Interviewer: A phenylalanine on a target helix lies amid the nonpolar side chains of this site. The target is a DUF2867 domain-containing protein from Odoribacteraceae, and the binder is a 90-residue minibinder.

Target: MMKQERHNSNLINRYLPADYQDSFRVEISTEEAITPEEFLDMAFNQSPGWVNWLFKLRDVLVKPLGLDSGPRLIDSIQEKDANEIIFGIPDKHLSFHASLWCGKWEAGRQILEITTVVKYNNWLGRCYFFVVEPFHRILMKATLKRIAKKRGKK

Starting binder: DEKERIKRLIKFFIREMIEALYQFFIYVIDENDDDDDDDDDDEDFDEDLEIVHRFLDFLIELDNDEDDFDDDRMIIAFMMMLSIMMFAIL

A model of the two together, with the target as the first chain:
């Protein structure tokens, strides 16, 4: 009985252990296997306009305060293979890494999974992620539902 | 003078974040309550949504309190808004 999945060989395992870890998955019905690059495109390039507006607001608001405008996640691809893409934002306050993993396509069904691992580098990073955490979980779940709805149309 | 500029800037940020949070809730409600499978019992999602809703209520309270400026509450709100804007990602 093979209960151990491909998690032990996933690229995201290179960033464990972590101070915070979550994962969200959805099973979709699709006629063709979804690649990690397609998963990335659906997740980021089709984001609602309010998310893009938040990033623009961040850039406008933090410059006068002298705070650093961090890089966008989509520009921070660290690793990828045929089944997984890893994004990373190493920062002096916390290290954030996320995985877009595409399971094996079988009989018109496929699992898509987002895994997040965070290491706190200091107390300020811990406080930042404490505030961000509920937004992050809501957005990840909403993104997966949107992708499943769009691709599960048939 | 400098204090007044900072207060107006923070007030502007509060109003902009309130609007962004309204758009966020509209988007999330549309995605969460449509005609999908009828097996969507996710209490963790509801708890997270309630936390975000409480933050919105906190900002609305600060925006309505024009004459009683509480520096500590304004600083907390500003730091939370900065955290969200710097780390809000998919």

How do they meet?

Designer: That phenylalanine, F135, touches all three binder helices. The target's W50, W53 and L139 extend the greasy surface, and lysines and arginines line its edge. All structures here are models, and every outcome is computed from them rather than measured.

Interviewer: What does I84A+L90F do?

Designer: Predicted affinity decreases sharply. Binder I84, in helix 3, rests on target V131 and F135, and the terminal L90 on target L139. Shrinking one and enlarging the other may spoil the fit, but the variant has no reliable pose.

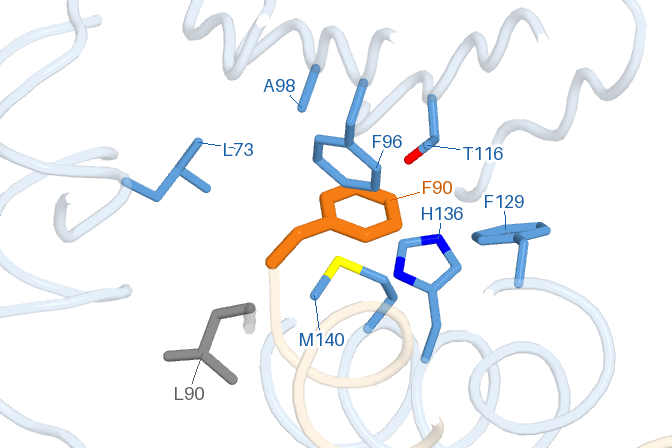
L90F near target L73, F96 and M140, with the old side chain gray, the new orange and target residues blue, as in all close-ups. Only one of the repeated predictions is pictured each time, with dashes for its possible hydrogen bonds; only those that persist from model to model count as bonds in the text.

Interviewer: And L21M+I89F+L90P?

Designer: It comes out behind in the prediction. Binder L21, in helix 1, touches target F135, while the tail's I89 and L90 cover target L73, F96 and L139. The variant's placement is uncertain, so blame cannot be assigned.

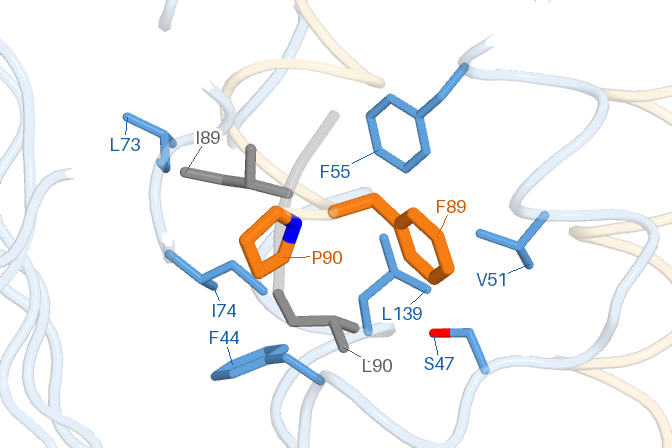
I89F and L90P beside target F44, V51, L73 and L139.

Interviewer: What about A20I, in helix 1?

Designer: Predicted affinity increases. Like alanine, isoleucine lies against target W53 and L54, but its larger nonpolar side chain probably fills the space better. Helix 3 also gains contacts with target L61 and V62. This becomes the parent sequence.

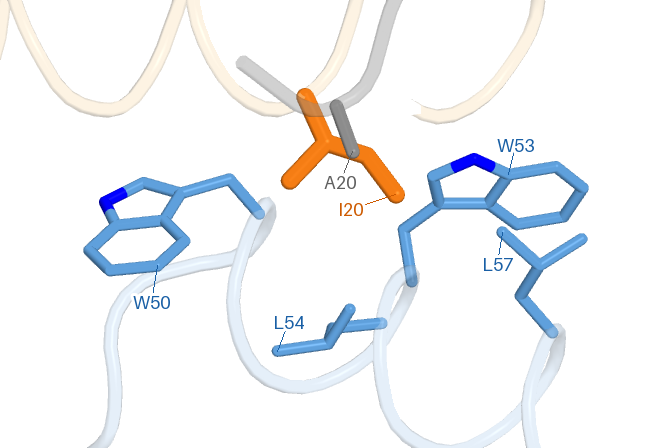
A20I among target W50, W53, L54 and L57.

Interviewer: F87H, at the end of helix 3?

Designer: It is predicted to bind far more weakly, with no dependable pose. The phenylalanine nestles against target F96, Y128 and V132, and a smaller, more polar ring apparently cannot replace it in this background.

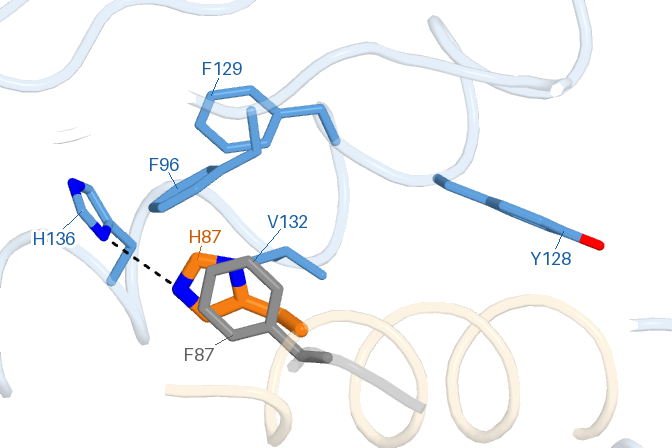
F87H near target F96, Y128 and V132.

Interviewer: How does I84F+I89Y fare?

Designer: Far behind in the prediction. Binder I84 contacts target L54, V131 and F135, and binder I89 meets target F96. The bulkier rings could crowd these spots, though the model is too uncertain to show it.

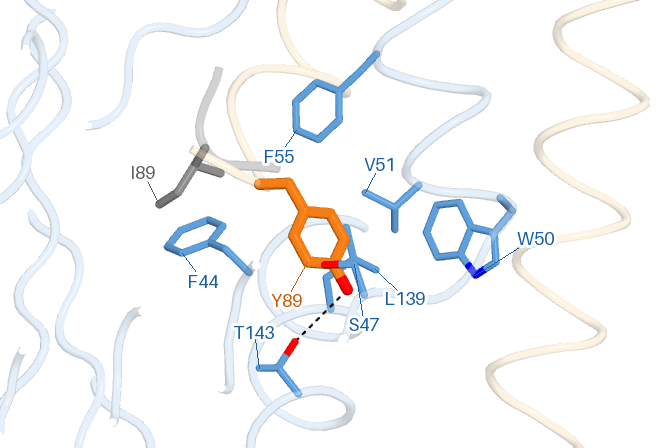
I89Y near target F44, V51, F55 and L139.

Interviewer: D38W, in the acidic loop?

Designer: Predicted affinity is essentially unchanged. The aspartate has no lasting target contact, and the tryptophan reaches target V26, outside the main site, to no evident benefit. The parent sequence stays.

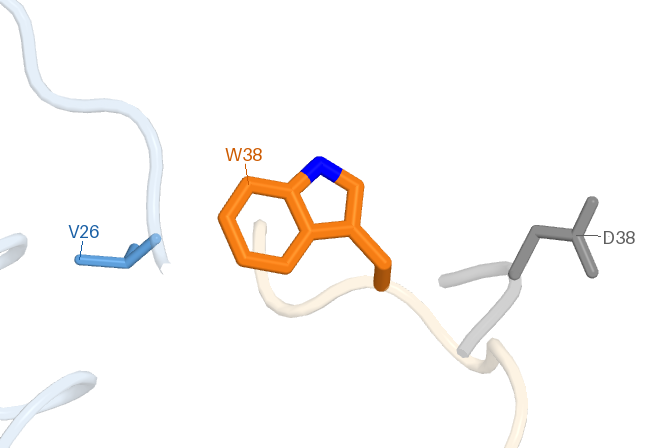
D38W beside target V26.

Interviewer: And V52K, in helix 2?

Designer: Predicted affinity decreases steeply. Valine sits against target F135, where lysine would presumably bury a charge on a nonpolar surface. No convincing complex emerges.

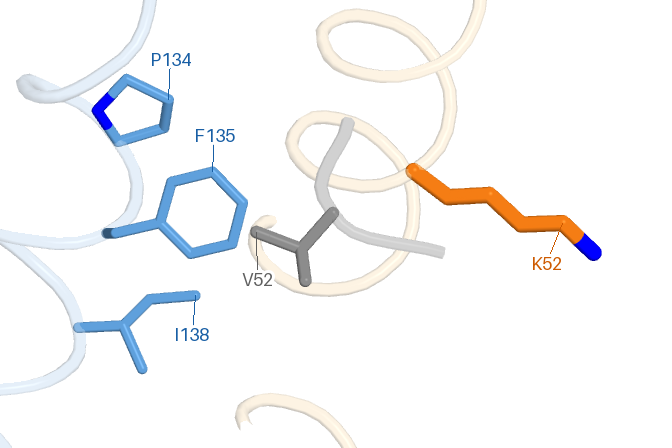
V52K facing target P134, F135 and I138.

Interviewer: What happens with I20M+Y27T+F87Y?

Designer: The variant falls far behind in the prediction. It alters the binder's contacts with target W53 and L54 at position 20, P48 and W50 at 27, and F96, Y128 and V132 at 87. Losing the helix 1 ring at 27 could matter, but the pose is unreliable and no substitution is isolated.

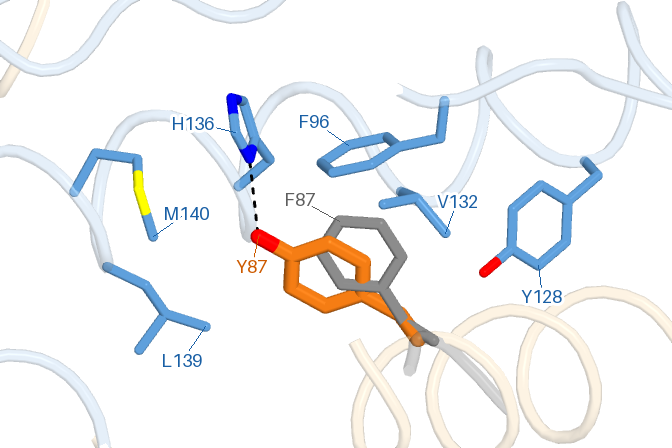
F87Y among target F96, Y128, V132 and H136.

Interviewer: D30E+I89Y?

Designer: Predicted binding is much weaker. Binder D30, late in helix 1, only grazes target K149, and glutamate keeps its charge. Suspicion therefore falls on tyrosine disturbing the contact with target F96, though there is no trustworthy pose to check.

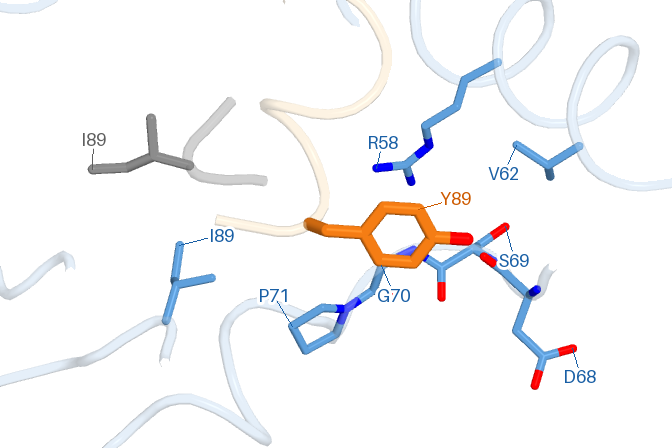
I89Y near target R58, V62, P71 and I89.

Interviewer: What of S83K+A88L+I89Y?

Designer: Predicted affinity decreases greatly. In helix 3, K83 keeps serine's contacts with target Y128 and V131. In the tail, L88 reaches target F135 and L139, which alanine does not, but Y89 merely brushes target L73 and M140. Binder positions 87 and 89 both lose target F96, which may outweigh the gain.

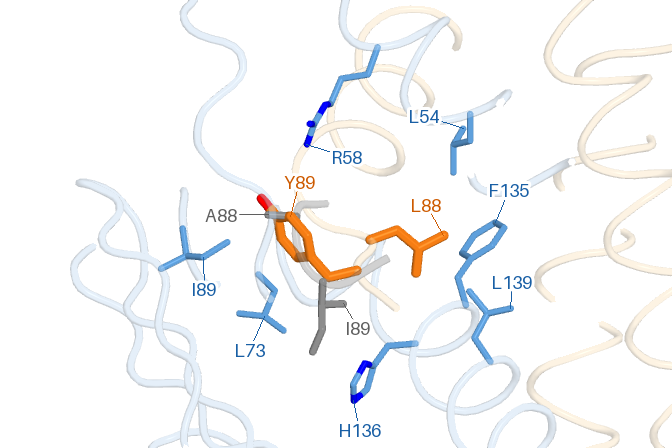
A88L and I89Y near target L73, F135 and L139.

Interviewer: And F24M+F87H+I89Y?

Designer: It comes out ahead in the prediction and becomes the parent sequence. In helix 1, M24 keeps target W50, F135 and L139 but releases I138. Binder H87 retains phenylalanine's neighbors and adds a hydrogen bond to target Y128. Binder Y89 moves from target F96 to lie among F44, V51, F55 and L139, hydrogen bonding to T143, R146 and the A43 backbone.

F87H loses alone, and I89Y loses in the earlier combinations, so context seems decisive. Flexible methionine may make room for the tyrosine, but F24M is not tested alone.

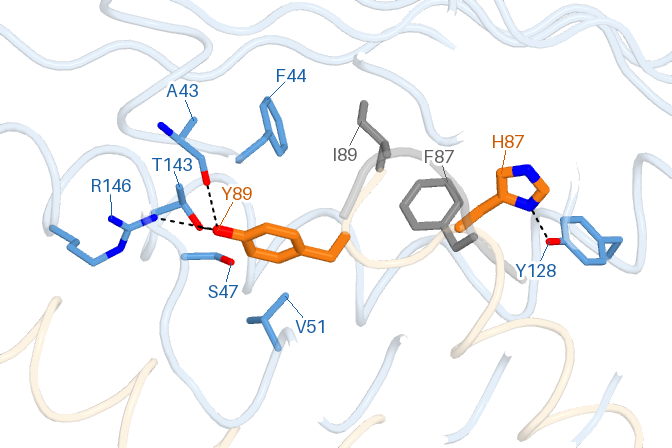
F87H and I89Y with target F44, V51, Y128, T143 and R146.

Interviewer: What does E31M+F78W+M85I give?

Designer: No real change in predicted affinity, so it is not kept. At the end of helix 1, M31 gives up glutamate's salt bridge to target K149 but touches K145. In helix 3, W78 adds target L65 while I85 loses target L57. These trades may cancel.

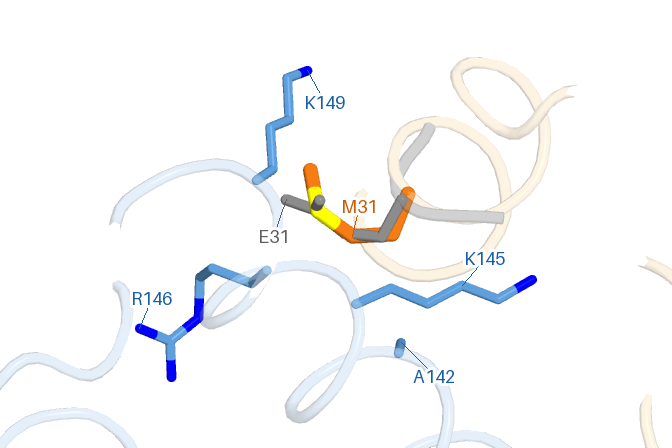
E31M beside target A142, K145, R146 and K149.

Interviewer: Q23D+E31Q?

Designer: The prediction is about level, and the parent sequence stands. In helix 1, D23 still touches target W50. Binder Q31 keeps target A142, R146 and the backbone hydrogen bond with K149, suggesting that the lost salt bridge is dispensable.

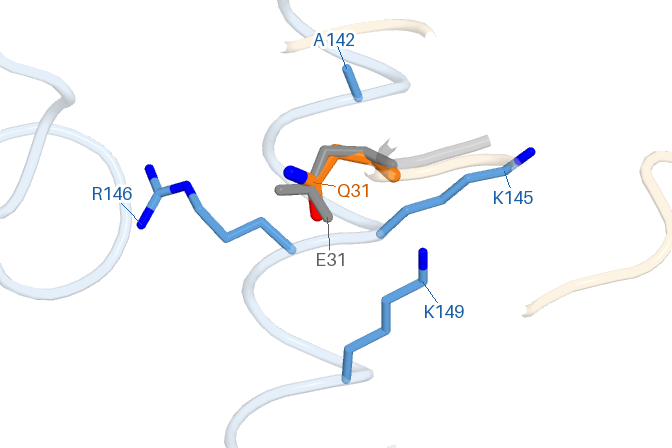
E31Q beside target A142, R146 and K149.

Interviewer: I84F by itself?

Designer: It is predicted to bind more weakly. The ring keeps target F135 and adds L54, while binder I20 shifts from target W50 to L57. The extra bulk may displace neighboring packing, though the contacts do not clearly explain the loss.

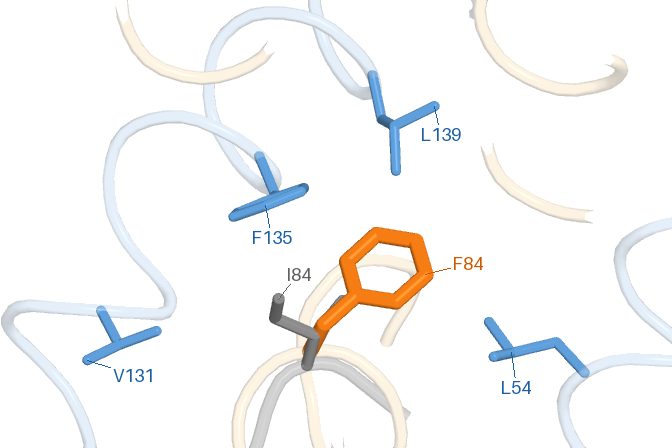
I84F among target L54, V131, F135 and L139.

Interviewer: How about Y27W+A88L?

Designer: Predicted affinity increases, and both substitutions enter the parent sequence. Binder W27 covers target P48, W50, L139, A142 and R146 as tyrosine does, but forfeits the hydrogen bonds to T143 and R146. Binder L88 extends alanine's contact with target F135 to V132, H136 and L139. Fuller nonpolar packing plausibly outweighs the lost bonds, though neither substitution can claim sole credit.

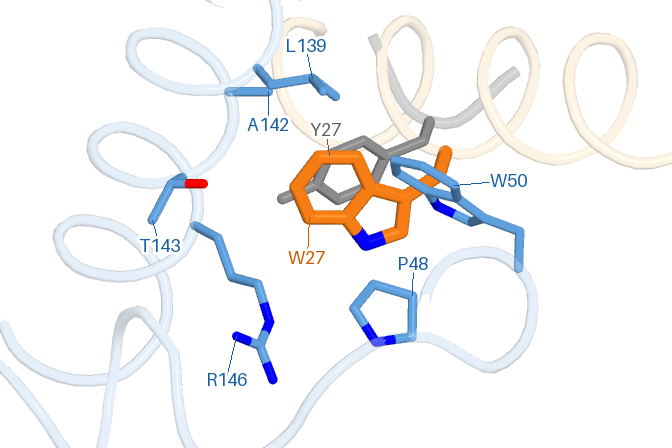
Y27W against target P48, W50, A142 and R146.

Interviewer: And E31K+D34K?

Designer: It lands far behind in the prediction. Binder K31 loses its packing on target A142 and R146, and K34, in the loop, loses aspartate's salt bridge to target K145. Binder M24 also slips off target F135 and L139. Since neutral residues at 31 are tolerated, repulsion from this positive edge is a likely cause.

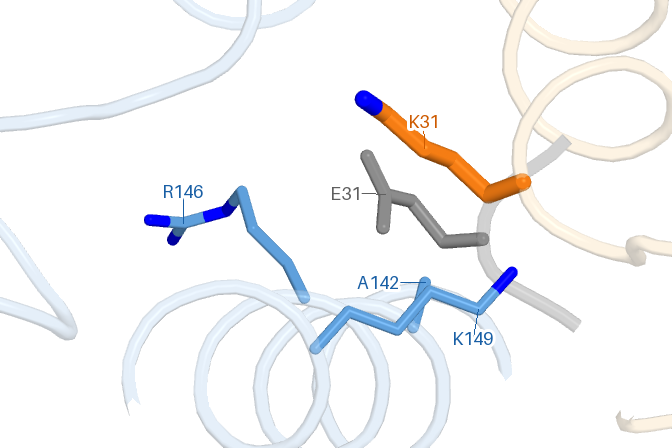
E31K near target A142, R146 and K149.

Interviewer: Which design is best overall?

Designer: The one carrying A20I+F24M+Y27W+F87H+A88L+I89Y. It comes out far ahead of the start in the prediction, with a confidently modeled interface.

Final binder: DEKERIKRLIKFFIREMIEILYQMFIWVIDENDDDDDDDDDDEDFDEDLEIVHRFLDFLIELDNDEDDFDDDRMIIAFMMMLSIMMHLYL

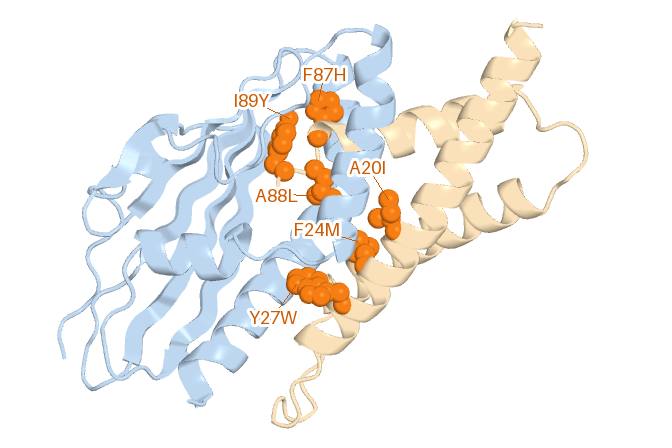
The final complex, with the target pale blue, the binder pale orange and side chains that differ from the start as orange spheres.

Interviewer: What does this target want from a binder?

Designer: The predictions favor nonpolar side chains of the proper size: isoleucine at binder position 20 against target W53 and L54, a large aromatic at 27 over target P48 and W50, and V52, I84 and L88 around target F135. Binder M24, H87 and Y89 are favored as a set. The tail's placement depends on context: in the final model, Y89 lies by target I89 and F96, H87 and Y89 hydrogen bond to target D91, and L90 covers target W50, V51 and L139.

At the edge, the models pair binder D34, D42 and D48 with target K145, K141 and R137, while position 31 can be acidic or neutral. They disfavor lysine at 52, lysines at 31 and 34 together, phenylalanine at 84, and histidine at 87 without its accompanying substitutions.